The target is a CdiI immunity protein domain-containing protein from Micromonosporaceae.

Target sequence: MREQNAEPAIDVVRAFLGFKVADAEDLDEIRADLRQTAQVSTRKLRRELAAFEAVLADPPPGELARMVAGEGNWVLDDPSDAAAVAFLGQLAQILRETLDETN

Starting minibinder sequence: MSEEEEEKLFKEILKFIKKSEKMSPEELVEKDKKSGLRKILMELIKIADENLPKESRRFLKKRLMLLIDKIEEEIEKEAEEQ

Predicted starting complex, target first:
Amino acid sequence: MREQNAEPAIDVVRAFLGFKVADAEDLDEIRADLRQTAQVSTRKLRRELAAFEAVLADPPPGELARMVAGEGNWVLDDPSDAAAVAFLGQLAQILRETLDETN
Amino acid sequence: MSEEEEEKLFKEILKFIKKSEKMSPEELVEKDKKSGLRKILMELIKIADENLPKESRRFLKKRLMLLIDKIEEEIEKEAEEQ
Repeated sequence: MREQNAEPAIDVVRAFLGFKVADAEDLDEIRADLRQTAQVSTRKLRRELAAFEAVLADPPPGELARMVAGEGNWVLDDPSDAAAVAFLGQLAQILRETLDETN
Repeated sequence: MSEEEEEKLFKEILKFIKKSEKMSPEELVEKDKKSGLRKILMELIKIADENLPKESRRFLKKRLMLLIDKIEEEIEKEAEEQ
């Protein structure tokens, strides 16, 4: 039996949307916040990135648009799941870039 | 909630934040073990969400979340040292 200590990836993404995205004005603000988090913990950012990548590799049908609009409080021009996937992809890229620049 | 009540709430949460920000990561972890500091910090985030305007809660929540991040990072570091 394998031990697993990981929170489910979808729950990690949901929490990120609620804590980091919901009140943010734009993606640049989110990036600045993540740079601040990186000063405290790159471990957390790596876990968050892995969670985004896992969700994007197998998106739950019908869930992501709701999460972006709900927990993320983010109004997309197109409220579809495809647009939500693209948005999560942008967030994952910001996470990746933040980790790369922090070494 | 009135503007006066919002300002009082903001100042009370900020006072708690400032007190906690003066603590070392080790002290934060000890307080978390004794008193559930992360649970308290999460509750303050919820209170800010429910009662304060966007700009005020955004400011407080960023700092509250950084405190939670510090606690979690220190716990992970201690676990690795075993």

Nothing here comes from an experiment: the structures and all effects on binding are a model's predictions.

What happens if the starting design, our first reference, takes the mutation D69->L? Predicted affinity is lower. On the binder's fourth helix, D69 forms a salt bridge with the target's K44. Leucine lies against more of the target, reaching T37, V40, S41 and K44, but cannot pair with a charge. Elsewhere, binder I45 loses touch with target F19, and binder K62 loses its bridge to target D33. The added packing apparently does not repay these losses in this setting, and the reference stays.

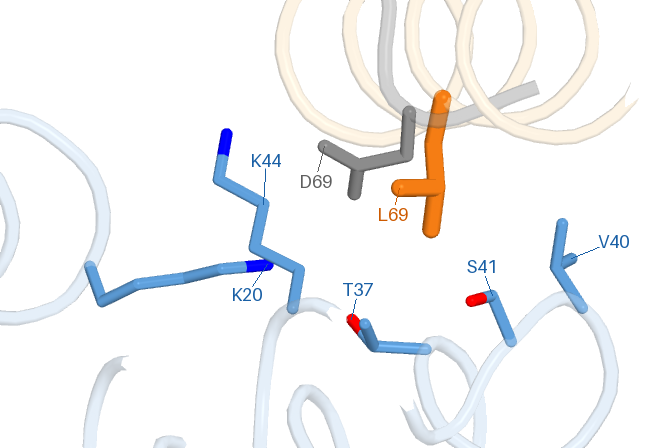
D69->L, with the old side chain in gray, the new one in orange, and target residues including T37, V40, S41 and K44 in blue. Throughout, dashed lines are the polar contacts of just the one model drawn; the text counts only contacts that most of the models share.

How does the binder fare with E73->N, E76->G and K77->E, further along that helix? It comes out far behind in the prediction. In the reference, E73 hydrogen-bonds to target S41 and pairs with target R43, E76 pairs with target R47, and K77 only grazes R43. The mutant cannot be placed reliably on the target, so its contacts are unknown. Removing two acids that face arginines is a plausible cause, and glycine may also loosen the helix.

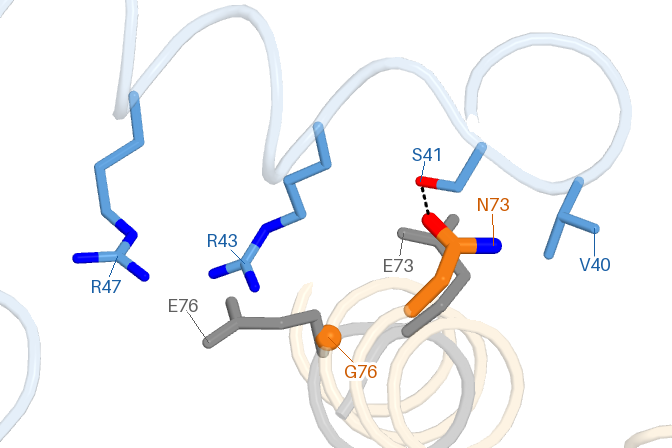
E73->N and E76->G beside the target's V40, S41, R43 and R47.

What about K54->R, R58->H and D69->W, all on the fourth helix? Together they are predicted to weaken binding greatly. Binder K54 and R58 normally rest against target D23, while R58 bridges to target E29 and D69 to target K44. No dependable binding arrangement emerges for the mutant. Histidine is short and mostly neutral, and tryptophan is bulky and uncharged, so both salt bridges are probably forfeited.

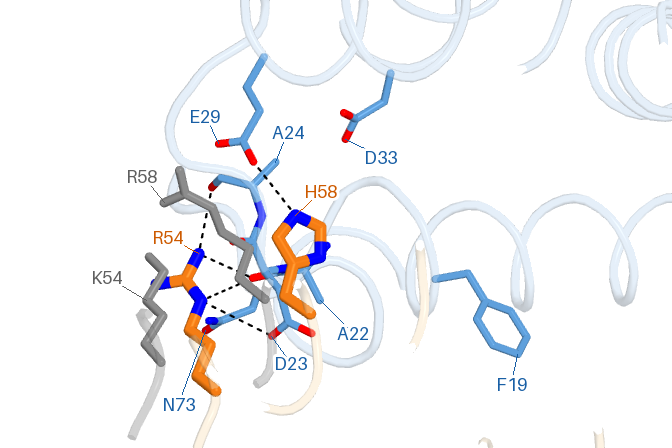
R58->H and K54->R near target residues including D23, E29 and D33.

What follows from R58->Y, K62->L and E76->V? This mutant is far inferior by the score, and its position on the target is uncertain. All three original residues form salt bridges: R58 with target E29, K62 with target E29 and D33, and E76 with target R47. Losing charge pairing at both ends of the helix may be too much, though we cannot divide the blame among the mutations.

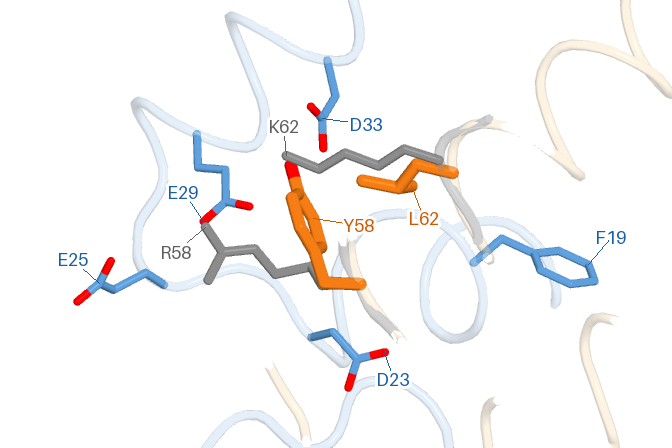
R58->Y and K62->L, laid onto the earlier design's pose, with target residues including D23, E29 and D33.

Where do S35->Y, K62->F and E76->K leave us? Predicted affinity is much lower, so the starting design remains the reference. Binder S35, in the second helix, has no lasting contact with the target. Phenylalanine at 62 removes the charge facing target E29 and D33, and lysine at 76 puts a positive charge where an acid faced target R43 and R47. Repulsion is a reasonable guess, but there is no trustworthy model of this complex to check it against.

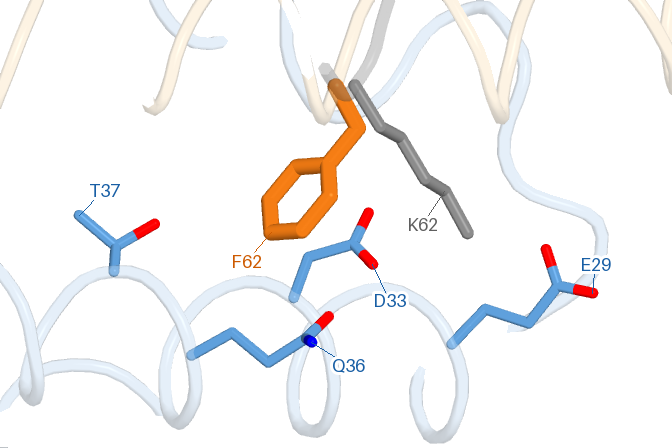
K62->F with the target's E29, D33, Q36 and T37.

What would you expect from K19->E, E55->R and E72->D? The mutant comes out ahead in the prediction and becomes the reference. On the fourth helix, E55 had no steady partner, whereas R55 lies against target E25 and forms a salt bridge with it. The shorter D72 gives up the bridge that E72 made to target K44, and binder K62 loses its bridge to target E29. Position 19, in the first helix, has no regular target contact either way. A positive residue facing this acidic stretch seems the likeliest benefit, although the mutation is not tested alone.

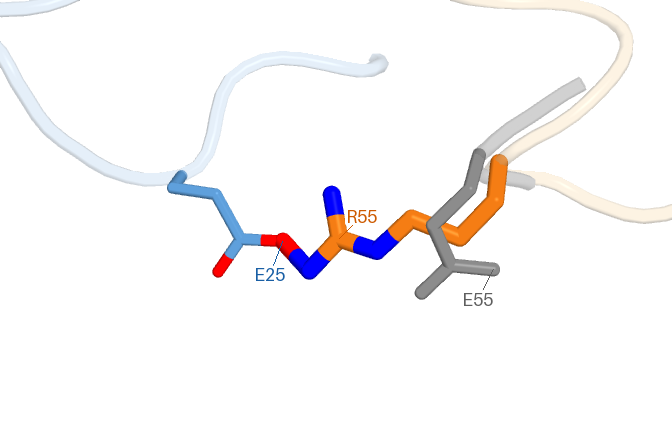
E55->R beside the target's E25.

Starting from there, what do K62->L, M65->G and D69->L do? They are predicted to strengthen binding, and all three are carried forward. L62 still rests on target D33, without the salt bridge, and G65 hardly reaches target F19, which methionine lay against. L69 trades its bridge to target K44 for packing across V40, S41 and K44. Meanwhile binder R58 gains a hydrogen bond to the backbone of target E29, binder L66 meets target T37, and binder E76 loses its bridge to target R47.

Recall that D69->L alone fell behind, and K62->L belonged to a mutant that fell far behind. Perhaps removing the methionine lets the helix settle in a way that suits the leucines, or perhaps the previous mutations change what they cost. The value of a mutation seems to depend on its company.

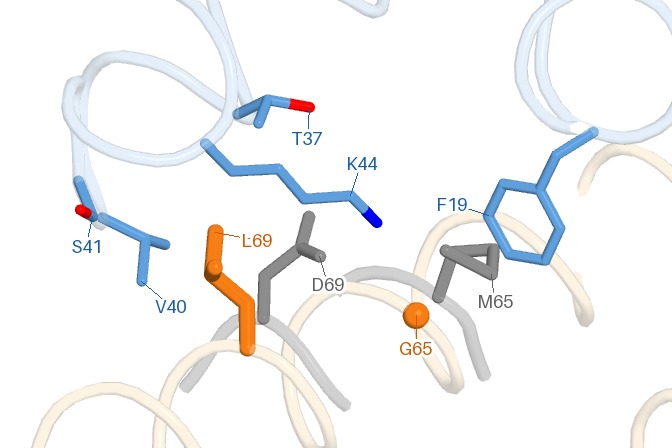
D69->L and M65->G with the target's F19, T37, V40, S41 and K44.

How do K54->A, R55->P and L69->M compare with this new reference? They are inferior by the score. Alanine keeps little of the contact between K54 and target D23. By now R55 bridges to target E25 and E29 and hydrogen-bonds to the backbone of D23, and proline does none of this. M69 keeps target V40 and S41 and swaps K44 for T37. Binder L62 gains target Q36, but binder E73 loses its packing against S41 and its bridge to R43. The lost charge pairs probably outweigh the new contacts.

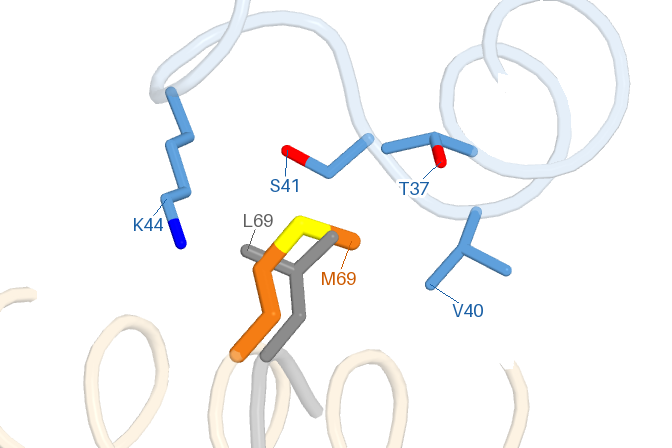
L69->M facing the target's T37, V40, S41 and K44.

What if the mutations are R58->H, K61->L and E80->W? Predicted affinity is far lower, and the model cannot settle on a placement. In the reference, R58 bridges to both E29 and D33 of the target, while K61 lies along target F19 and pairs with D23. E80 merely brushes target R43. That points to the two basic residues as the more likely source of the loss.

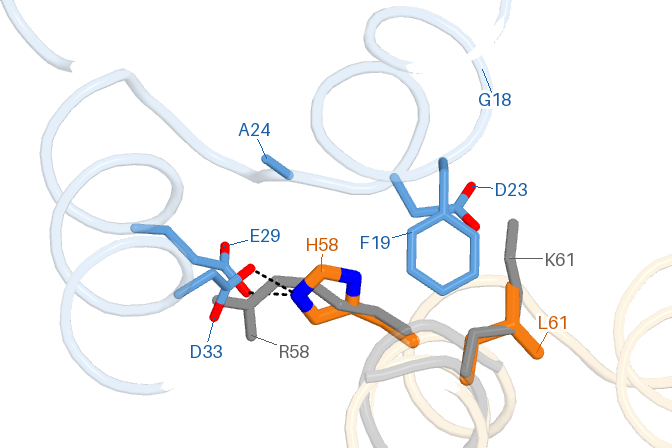
R58->H and K61->L with target residues including F19, D23, E29 and D33.

And R55->N, K61->L and L66->R? This mutant also lands far behind in the prediction, with no reliable structure for the complex. It removes the charges that pair R55 with target E25 and E29, and K61 with target D23. The new arginine replaces a leucine that sat against the neutral target T37. A positive charge there seemingly cannot stand in for those facing the acids.

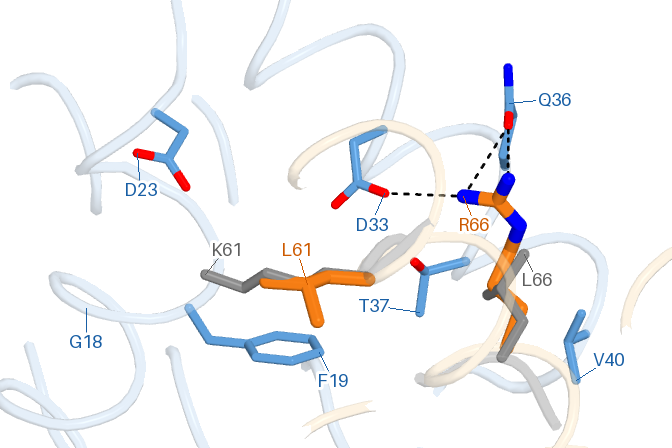
L66->R and K61->L near target residues including F19, D23, Q36 and T37.

What does E76->H do on its own? It is superior by the score and joins the reference. Binder E76, late in the fourth helix, has already lost its salt bridge and only skims target R43. Histidine packs against that arginine. A ring can lie well against arginine's flat guanidinium group, which may be worth more than an acid without a close partner. Here the gain belongs to a single mutation.

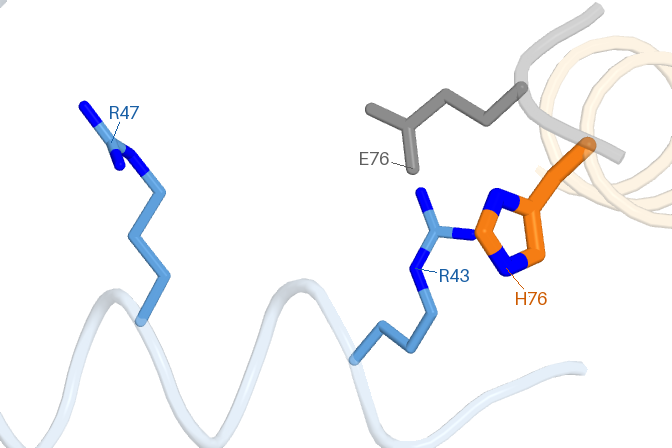
E76->H beside the target's R43 and R47.

What comes of E3->P in the binder's first helix, with L44->N and D49->E in its third? Predicted affinity is higher, and this mutant is the new reference. None of the new residues touches the target consistently, and binder R55 even loses its hydrogen bond to the backbone of target D23. However, D49 sat close to the like charge of D23, and E49 does not. Relief of that repulsion may help; the contacts offer no explanation for any effect of the other two mutations.

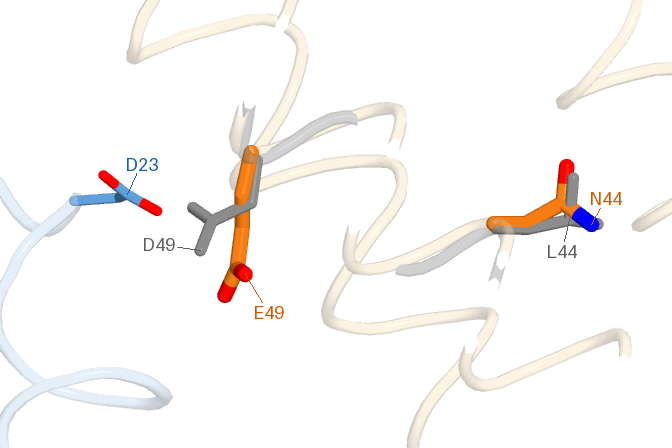
D49->E and L44->N, shown with the target's D23.

Which way do K61->T, L66->Y and H76->W move the prediction? They are predicted to weaken binding sharply. K61 pairs with target D23, lies on F19 and hydrogen-bonds to the backbone of G18, whereas threonine retains just a faint touch on F19. Y66 keeps target Q36 and exchanges T37 for a hydrogen bond to D33, and W76 stays against target R43. Binder R58 and L69 pick up other contacts, but the bridges from R55 to target E29 and from R58 to target D33 disappear. Disruption of this charged network is the likely cost. Every mutant so far that lacks K61 falls far behind, although none changes it alone.

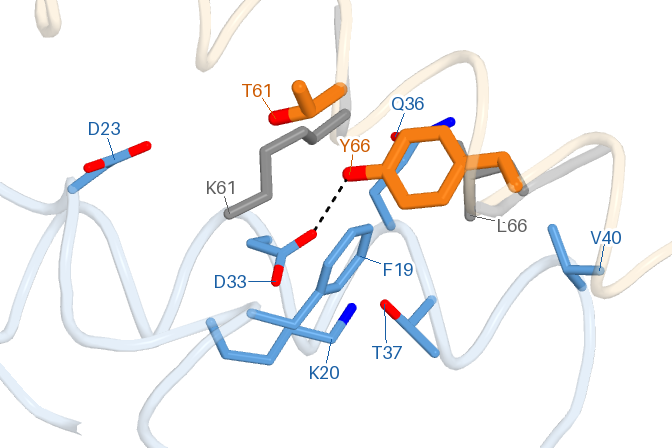
L66->Y and K61->T with target residues including F19, D23, D33 and Q36.

How about the single mutation L66->P? It comes out behind in the prediction. Leucine fits against Q36 and T37 on a target helix, while proline scarcely reaches Q36 and V40. Binder R58 gains a contact with target A24, evidently to little avail. The lost packing could explain the result, as could proline's tendency to disturb the middle of a helix.

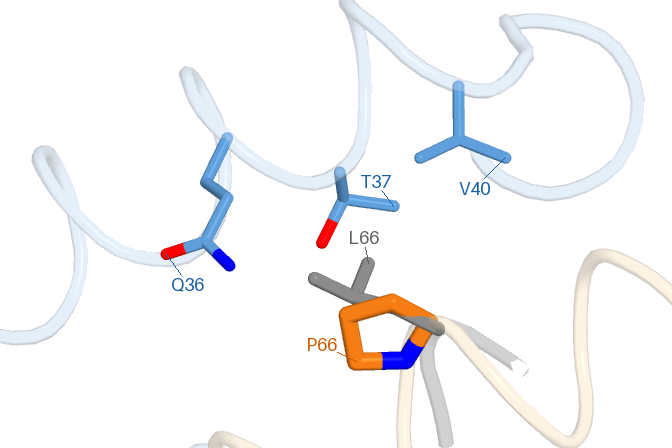
L66->P opposite the target's Q36, T37 and V40.

What happens when K54->E reverses a charge? Predicted affinity is lower. Glutamate still rests on target D23, as lysine did, and adds a hydrogen bond to the target's N73. But it also brings a negative charge close to D23, and that repulsion presumably costs more than the bond returns.

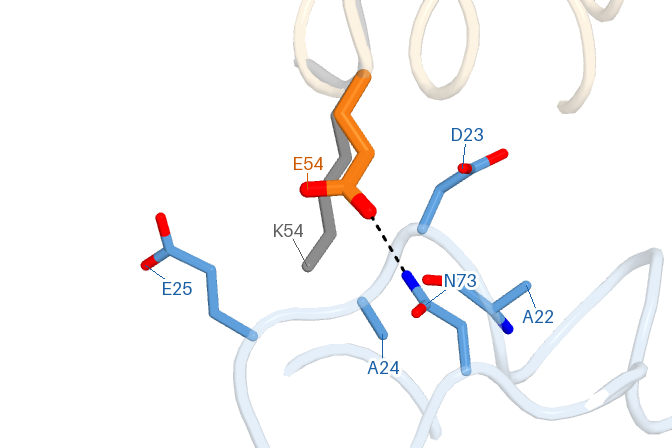
K54->E with target residues including D23, E25 and N73.

What is the effect of L62->Q, L66->Q and K70->F? By the score, the mutant is greatly inferior. L62 lay against target D33, while Q62 only grazes D33 and Q36. Q66 replaces leucine's packing on target Q36 and T37 with a hydrogen bond to the backbone of Q36. F70, for all its bulk, makes less contact with target V40 than lysine did, and binder L69 shifts from target S41 to T37. The middle of the helix appears to fit more loosely overall.

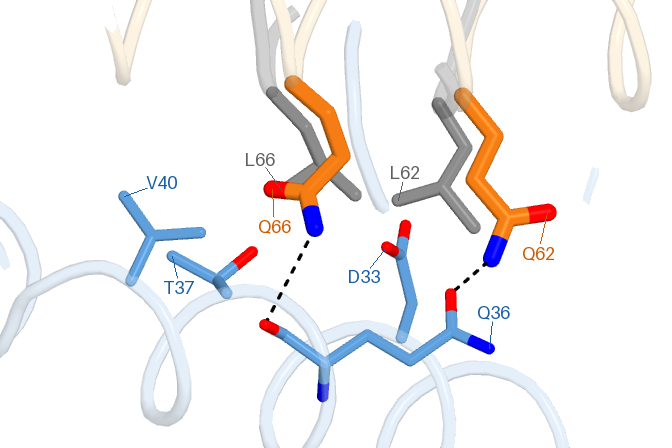
L66->Q and L62->Q facing the target's D33, Q36, T37 and V40.

What does the binder's E73->N do by itself? It is predicted to weaken binding, and the reference stands. Glutamate hydrogen-bonds to target S41, bridges to target R43 and lies against both. Asparagine, shorter and neutral, keeps only the packing on S41. This position seems to need both reach and negative charge.

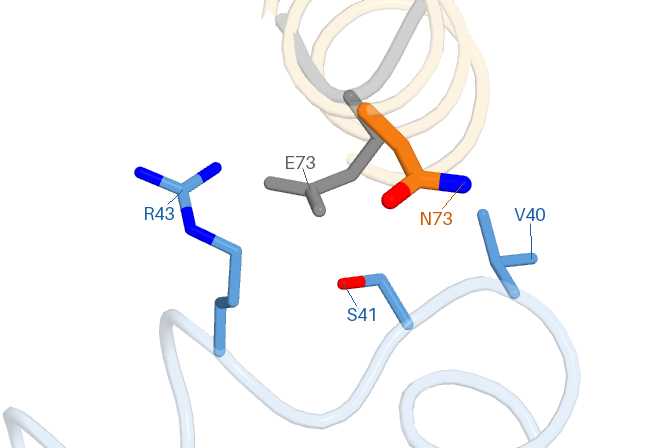
The binder's E73->N beside the target's V40, S41 and R43.

The best design overall carries E3->P, K19->E, L44->N, D49->E, E55->R, K62->L, M65->G, D69->L, E72->D and E76->H. It comes out far ahead of the start in the prediction, and its interface is modelled with confidence.

Final sequence: MSPEEEEKLFKEILKFIKESEKMSPEELVEKDKKSGLRKILMENIKIAEENLPKRSRRFLKLRLGLLILKIDEEIHKEAEEQ

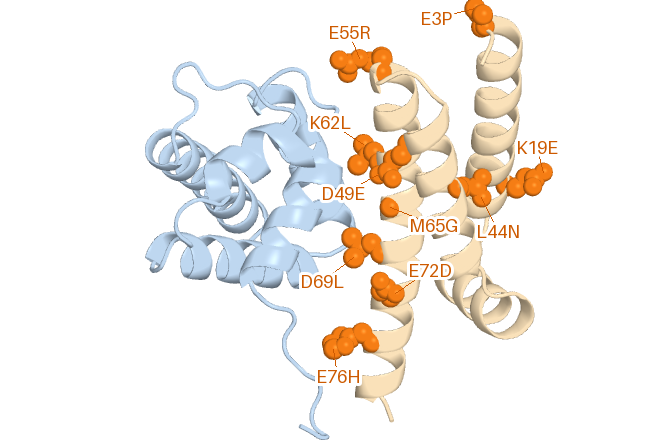
The whole final complex, with the target in pale blue, the binder in pale orange, and side chains that differ from the start as orange spheres.

So what does this target want from a binder? The predictions favor one long helix, here the fourth, whose chemistry changes along its length. At its beginning they favor long, positive side chains: K54, R55, R57, R58 and K61 face the target's acidic D23, E25, E29 and D33. Binder K61 also joins I45, from the third helix, against target F19.

In the middle, they favor aliphatic packing, with L62, L66, L69 and K70 lying along target D33, Q36, T37, V40 and S41. The leucines at 62 and 69 come out ahead only as a set with G65. At the far end, they favor a glutamate at 73 for target S41 and R43, and a histidine at 76 against R43.

The predictions argue against placing acids close to target D23, stripping charge from the binder's basic cluster, putting proline in the binding helix, or trading its central leucines for polar residues. Several of these lessons rest on combined mutations, so they apply more securely to regions of the helix than to single positions.